The target is the urease accessory protein UreE from Fredinandcohnia, possibly a single domain of it.

Target sequence: MIIEKVLTNIEEMDRSEIEKRHIEKVYLESSHLVKRIQRVKTDHGKEIGIRLKEARDLEAGDVLYMDDKNMIVIDVLSDDLLVISPQNIKEMGTIAHQLGNRHIPAQFEDENMLVQYDYLIEELLQQLEIPYKREDRKVKQAFRHIGHSHG

Starting nanobody (VHH), numbered sequentially along the chain: QVQLVESGGGVVQPGRSLRLSCAASGSLSNILSMGWYRQAPGKQRELVASISVGDGETNYADSVKGRFTISRDNSKNTMYLQMNSLKPEDTAVYYCYALALDRRGGSPRFLDDYWGQGTQVTVSS

Co-folded model of the target and the binder:
Amino acid sequence: MIIEKVLTNIEEMDRSEIEKRHIEKVYLESSHLVKRIQRVKTDHGKEIGIRLKEARDLEAGDVLYMDDKNMIVIDVLSDDLLVISPQNIKEMGTIAHQLGNRHIPAQFEDENMLVQYDYLIEELLQQLEIPYKREDRKVKQAFRHIGHSHG
Amino acid sequence: QVQLVESGGGVVQPGRSLRLSCAASGSLSNILSMGWYRQAPGKQRELVASISVGDGETNYADSVKGRFTISRDNSKNTMYLQMNSLKPEDTAVYYCYALALDRRGGSPRFLDDYWGQGTQVTVSS
Repeated sequence: MIIEKVLTNIEEMDRSEIEKRHIEKVYLESSHLVKRIQRVKTDHGKEIGIRLKEARDLEAGDVLYMDDKNMIVIDVLSDDLLVISPQNIKEMGTIAHQLGNRHIPAQFEDENMLVQYDYLIEELLQQLEIPYKREDRKVKQAFRHIGHSHG
Repeated sequence: QVQLVESGGGVVQPGRSLRLSCAASGSLSNILSMGWYRQAPGKQRELVASISVGDGETNYADSVKGRFTISRDNSKNTMYLQMNSLKPEDTAVYYCYALALDRRGGSPRFLDDYWGQGTQVTVSS
């Protein structure tokens, strides 16, 4: 089976449409979401080829196959993250500028900034006295430089 | 966020029956389906039976059709696997499983797996 496009994402589906279907999952490391061409295996042992025609990344929750009774969906493995919780816009600006200067990819969730764990980033956060925690967490998208596609 | 606890495993002779139970607790409103997987020594974990929480539709592996029956208590929270006509090849650790939506912020964001710790079933010839 070869998958040439993503059909939709579970975030865009009603619960009723999801729950009426049997779901097979493709587990990917978050770093593999950028691979438009790859061979993967579902949690039921089915081998499938992904060969996207469009220039886009995969995301957690992407639906690779769907019929009336079945779905194949991407699930992402957890990353070891620093979840940074700046207390105000000045703290967020400070850490975003510092990490941007270091070319550290980041994602944002509500008022938090997410980066992959690095002990040097942890030391920086401690030095700046910006609240954070380290945890395993799933991310929807691969970590990429946000400005990469423009420059 | 969902805890699953199995019971009912044991050692039985071929041709006999066992009934497995799985008690679920925690954040149950997001569960889409529940089921049983099994893993024999040196083999990969395989689906045995599943049941949809919404409409109660069931699915069975070919190797157990006609012998095993999955059901849920209508008062919720407990799932069963009735295993009849047991064979030595049914020997495995049986795991209760639940598939749930992670709905942070009200939208489905992830599909999450929950597993019990497993219960041993041994069919000795």

All structures and binding outcomes here are computed by a model, not measured.

## Mutant 1

What does S29G+R109G+L111I+D112F do to the starting nanobody?

Prediction: Affinity is lower, and the model cannot place the mutant reliably. In the parent sequence, S29 in CDR1 makes a backbone hydrogen bond to target R15. In CDR3, the backbones of R109 and L111 bond to target K140 and K138, and D112 forms a salt bridge with that same K138. Phenylalanine cannot supply the charge, but the blame could lie with any change.

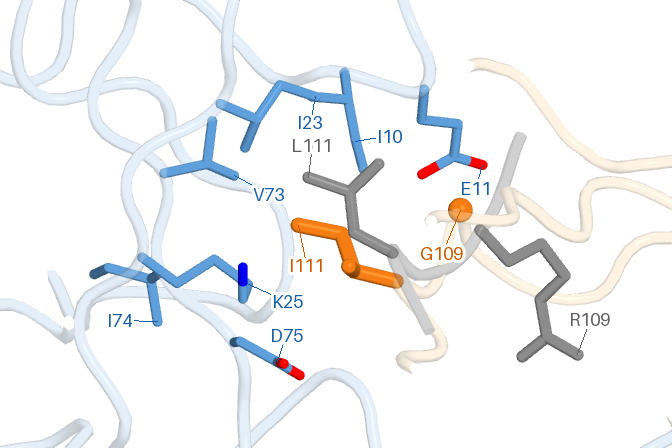
L111I and R109G near target I10, I23 and K25, with old side chains gray, new ones orange and target residues blue. Only one of the repeated predictions is pictured each time, with dashes for its possible hydrogen bonds; the text goes by what most predictions agree on, which may be fewer bonds.

## Mutant 2

How does R104Y+L111H in CDR3 fare?

Prediction: The effect is strongly negative, with no dependable pose. Binder R104 has no stable contact to lose, whereas L111 lies against target I10, I23, K25 and V73. A polar histidine on this largely hydrophobic patch is the likelier cause.

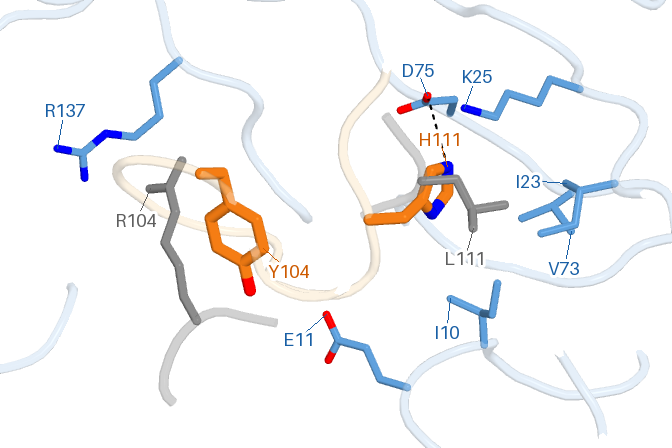
L111H and R104Y with target I10, I23, K25 and V73.

## Mutant 3

What happens with S29P+N30D+S52E+L101Y, spread over all three CDRs?

Prediction: The mutant is less likely to bind, despite new contacts. Binder D30 forms a salt bridge with target R15, E52 hydrogen-bonds to target H22, and Y101 rests on target I10 and I18, where the old residues made only glancing contact. However, P29 gives up the backbone bond to target R15, and binder D112 loses its salt bridge. These losses may outweigh the gains.

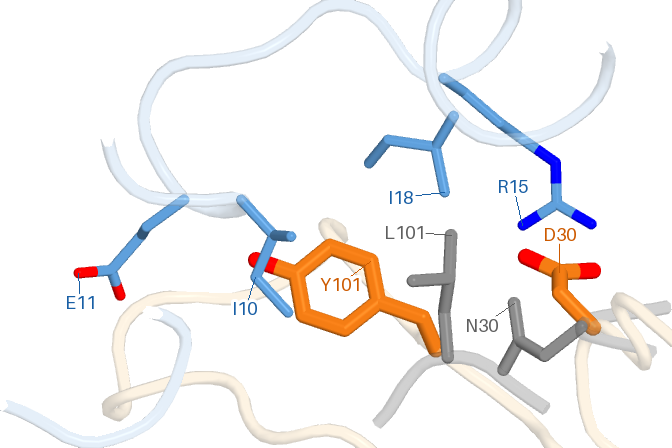
L101Y and N30D with target I10, R15 and I18.

## Mutant 4

What is the effect of L111F+D113V in CDR3?

Prediction: It is negative. Binder F111 keeps the leucine's contacts and also reaches target D75. Binder V113, though, cannot make the aspartate's salt bridge to target K25 or hydrogen bond to target Y27, and the neighboring D112 salt bridge also goes. The missing polar contacts are the more plausible cost.

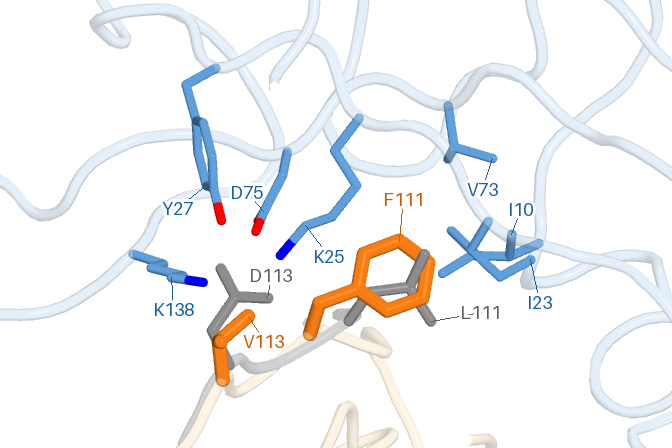
L111F and D113V with target I23, K25, Y27 and D75.

## Mutant 5

How does the model judge P108T+R109N+F110Y+L111I, four consecutive CDR3 changes?

Prediction: Affinity is lower. Binder T108 settles against target E11, but N109 loses the backbone bond to target K140. Binder Y110 only grazes that lysine, whereas F110 lay against target A60, K138, V139 and K140. Binder I111 leaves target V73 and moves its backbone bond from target K138 to K25. The loop appears to lose its hold on the target's 138–140 segment.

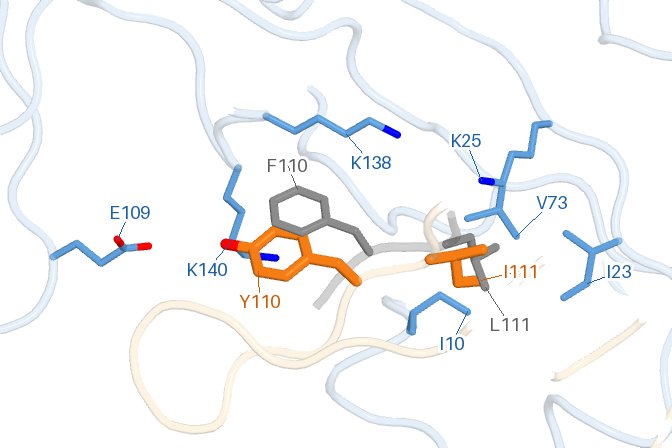
L111I and F110Y with target I23, K25, K138 and K140.

## Mutant 6

What follows from N30H+L99Y+L101N+D113G?

Prediction: The mutant is much less likely to bind, and its placement is uncertain. Binder N30 and L101 had only light contacts. Tyrosine may crowd the spot where binder L99 meets target I23, and glycine removes the side chain that bonded to target K25 and Y27, but these effects cannot be separated.

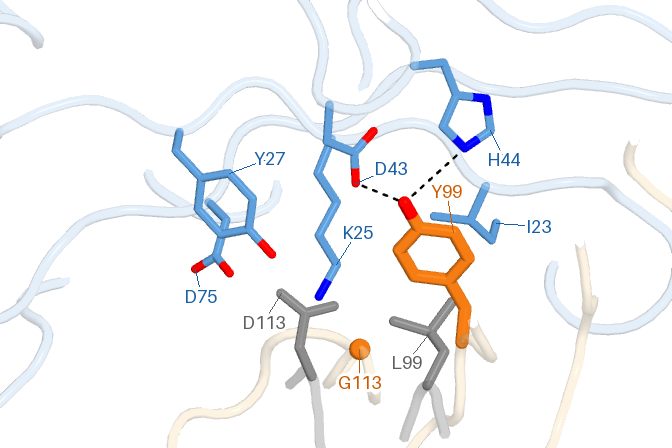
L99Y and D113G with target I23, K25 and Y27.

## Mutant 7

What does F110R do on its own?

Prediction: Its effect is negative. The arginine leaves the phenylalanine's site and merely brushes target I10, while binder L111 loses its backbone bond to target K138. A positive charge probably fits poorly between target K138 and K140, whose long carbon chains suit a nonpolar ring.

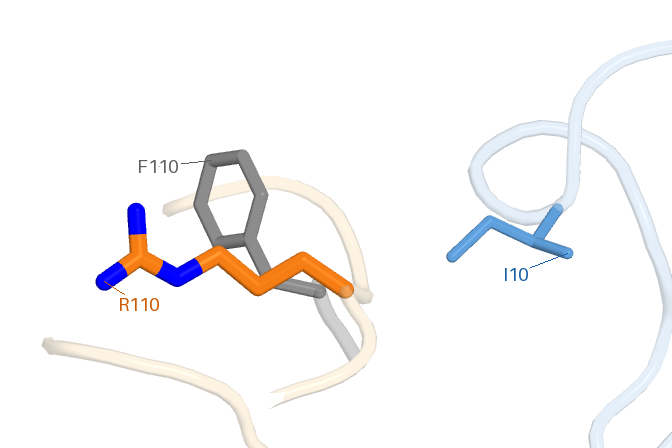
F110R beside target I10, with the parent binder overlaid on the mutant's pose.

## Mutant 8

How does L32D in CDR1 affect binding?

Prediction: Affinity is far lower, and no reliable pose emerges. Binder L32 sits against target I18 and E19. Aspartate offers little hydrophobic surface to the first and a like charge to the second, which could explain the loss.

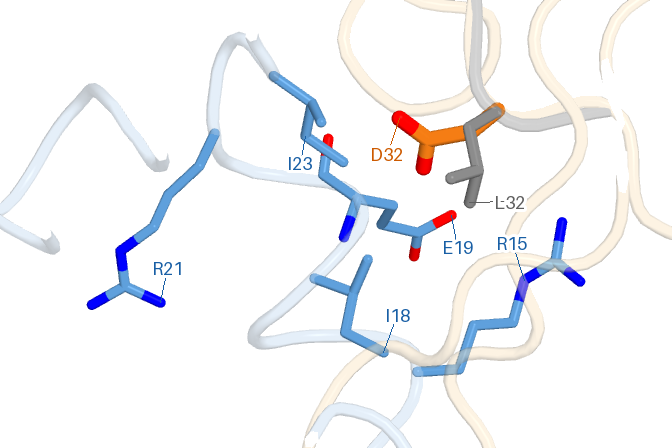
L32D near target I18 and E19, with the mutant overlaid on the parent's pose.

## Mutant 9

What comes of N30D+R104Q+L111M+D113Y?

Prediction: The effect is strongly negative, leaving the complex poorly defined. Binder N30 and R104 contributed little direct contact. The likelier causes are a flexible methionine replacing L111 on the hydrophobic patch and a tyrosine that cannot form D113's salt bridge to target K25.

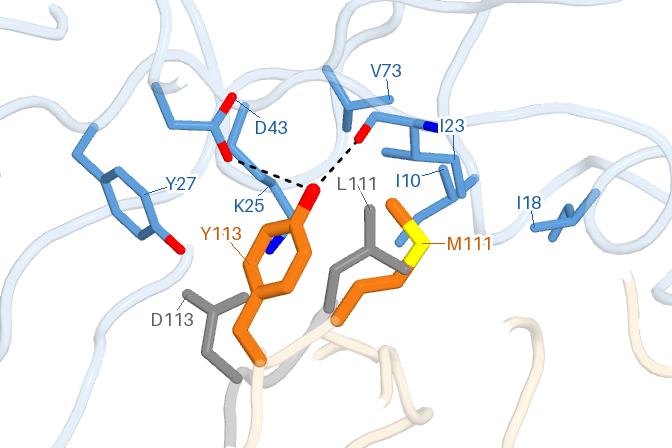
L111M and D113Y with target I23, K25, Y27 and V73.

## Mutant 10

What is the result of F110V alone?

Prediction: Binding is much less likely, and the model finds no convincing pose. Valine is nonpolar but probably too short to span target A60 and K138 to K140 as the ring does. Size seems to matter here as well as hydrophobicity.

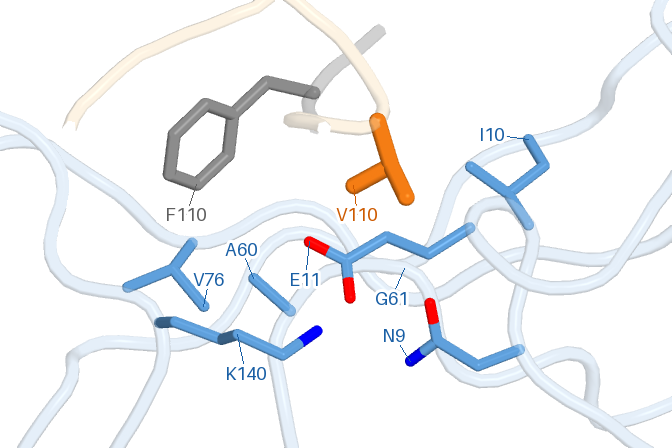
F110V with target I10, A60 and K140.

## Mutant 11

How does S29F+S52R+L99I+F110E compare with the parent sequence?

Prediction: Its affinity is far lower, with no trustworthy pose. The changes affect binder S29 at target R15, S52 near target E19, and L99 on target I23. Glutamate at binder 110 might complement the nearby target lysines, but it removes the ring, whose loss was already costly in single mutants.

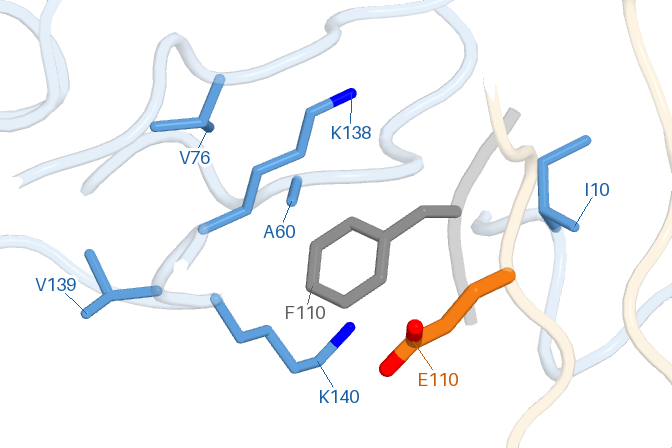
F110E with target A60, K138, V139 and K140.

## Mutant 12

What does the single change L111Q do?

Prediction: It has a large negative effect, and the binder's position becomes uncertain. Glutamine is near leucine in size, but puts a polar amide against target I10, I23 and V73. This supports the inference that the patch needs a nonpolar partner.

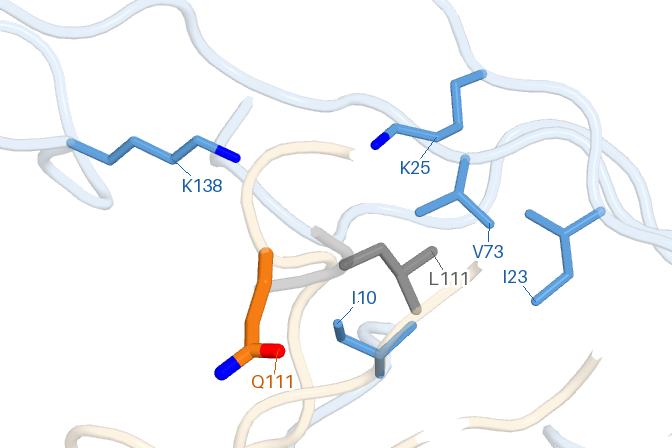
L111Q near target I10, I23 and V73, with the mutant overlaid on the parent's pose.

## Mutant 13

What happens with N30S+I31T+R103N+F110V?

Prediction: Affinity is lower. Binder V110 makes no lasting contact, T31 loses the backbone bond to target R15, and D112 loses its salt bridge. Binder positions 30 and 103 contribute little before or after. New hydrogen bonds from binder N59 to target H22 and binder Y97 to target K25 may explain why the drop is smaller than for F110V alone.

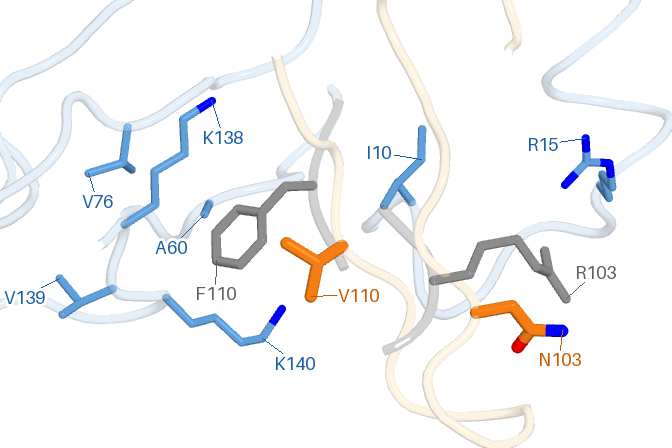
F110V and R103N with target R15, A60, K138 and K140.

## Mutant 14

How does P108M in CDR3 fare?

Prediction: The effect is positive, and this mutant becomes the parent sequence. Proline only skimmed target E11, whereas methionine lies against target E109 and K140, and binder R109 now presses on target E11. Either the longer side chain or a backbone freed from proline could be responsible.

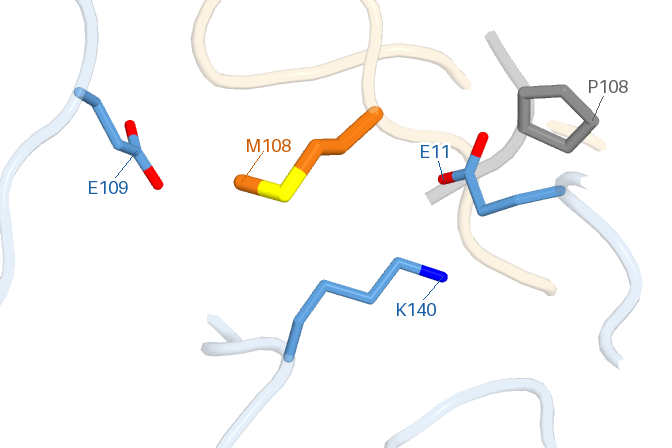
P108M with target E11, E109 and K140, the parent binder overlaid on the mutant's pose.

## Mutant 15

What does S52V+G54R in CDR2 do?

Prediction: Affinity is higher, and both changes are carried forward. Binder V52 trades serine's hydrogen bond to the target E19 backbone for packing on target H22. Where glycine hardly made contact, R54 lies along target E19 and K20, forming a salt bridge with E19 and a hydrogen bond to the target S16 backbone. Arginine's reach and charge seem to suit this helix, though neither change is tested alone.

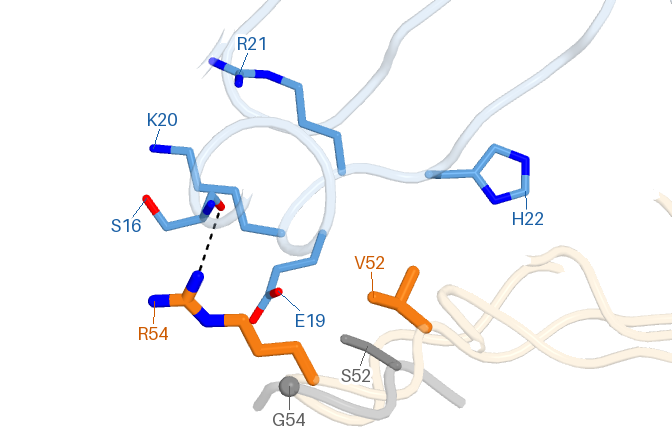
G54R and S52V with target S16, E19, K20 and H22.

## Mutant 16

What is the effect of S107G+D112E in CDR3?

Prediction: It is about neutral, so the parent sequence stays. Binder 107 remains at the fringe of target E11, and E112 preserves the salt bridge to target K138. Elsewhere, gains such as a salt bridge from binder R103 to target E11 may offset losses such as binder L111's contact with target I23.

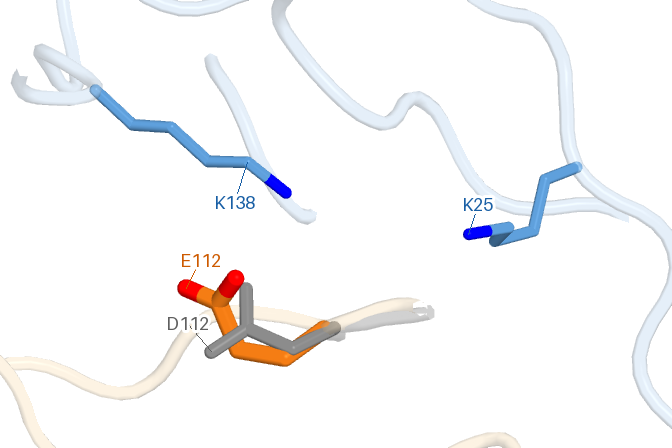
D112E with target K25 and K138.

## Mutant 17

How does M108S affect binding?

Prediction: Affinity is essentially unchanged, and methionine is retained. Serine gives up the packing on target E109 and K140, staying only loosely near target E11 and K140. The earlier gain may therefore owe more to removing proline than to methionine's contacts.

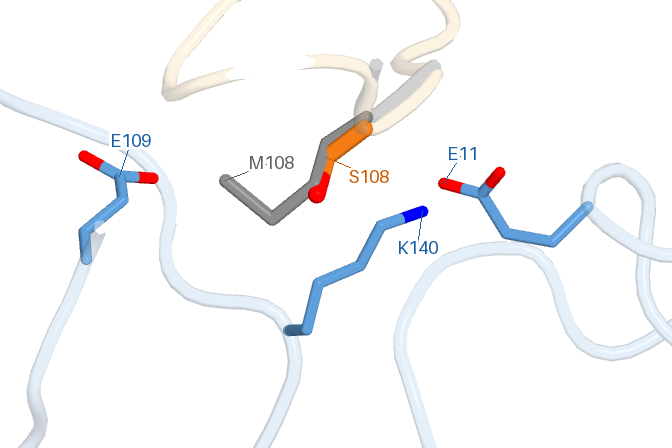
M108S with target E11, E109 and K140.

## Mutant 18

What comes of S33I+E57D+R109L+L111F, across all three CDRs?

Prediction: The mutant is more likely to bind, and all four changes are kept. Two previously idle binder positions engage: I33 rests on target H22, while D57 hydrogen-bonds to that histidine and forms a salt bridge with target K69. Binder L109 loses arginine's bonds to the target I10 and M13 backbones but keeps its packing and its own backbone bonds.

Binder F111 extends the leucine's packing to target I10 and D75, although its backbone bond to target K25 and the neighboring D112 salt bridge disappear. L111F was also in mutant 4, which lacked D113, so the ring appears at least tolerated. No single change can claim the gain.

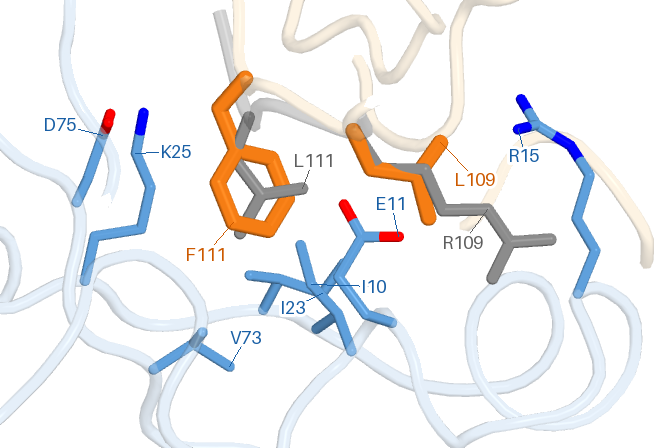
L111F and R109L with target I10, E11, I23, K25 and V73.

## What the target wants

The best design overall is mutant 18, which carries S33I+S52V+G54R+E57D+P108M+R109L+L111F. Its predicted affinity is far higher than that of the starting nanobody, and its interface is modelled with confidence.

Final sequence: QVQLVESGGGVVQPGRSLRLSCAASGSLSNILIMGWYRQAPGKQRELVASIVVRDGDTNYADSVKGRFTISRDNSKNTMYLQMNSLKPEDTAVYYCYALALDRRGGSMLFFDDYWGQGTQVTVSS

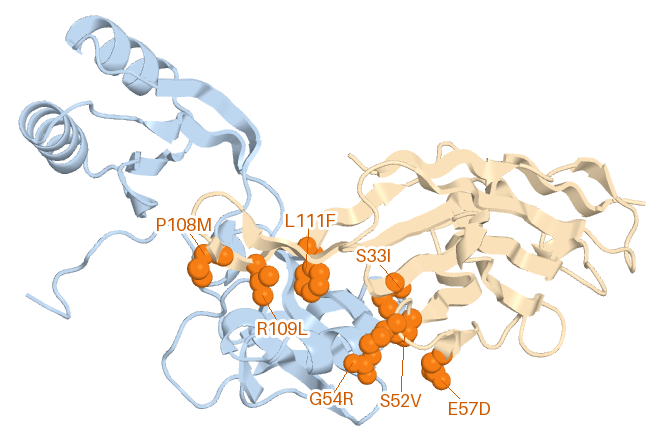
The final complex, with the target pale blue, the binder pale orange and side chains that differ from the start as orange spheres.

The predictions favor a hydrophobic CDR3 anchor: phenylalanine at binder 110 against target K138 to K140, and leucine or phenylalanine at binder 111 on target I10, I23 and V73. Backbone bonds from binder 109 and 111 to target K140 and K138 accompany this packing. Binder 108 does better with methionine, or apparently serine, than with proline. In CDR1, leucine at binder 32 suits the helix around target E19.

With less certainty, since these positions changed only in combinations, the predictions favor leucine at binder 99 on target I23, aspartate at 113 for target K25 and Y27, arginine at 54 for target E19, nonpolar residues at 33 and 52 around target H22, and aspartate at 57 for target H22 and K69.

The changes to avoid, by the model, are a small or positively charged residue at binder 110, a polar one at 111, an acid at 32, and probably the loss of the acid at 113.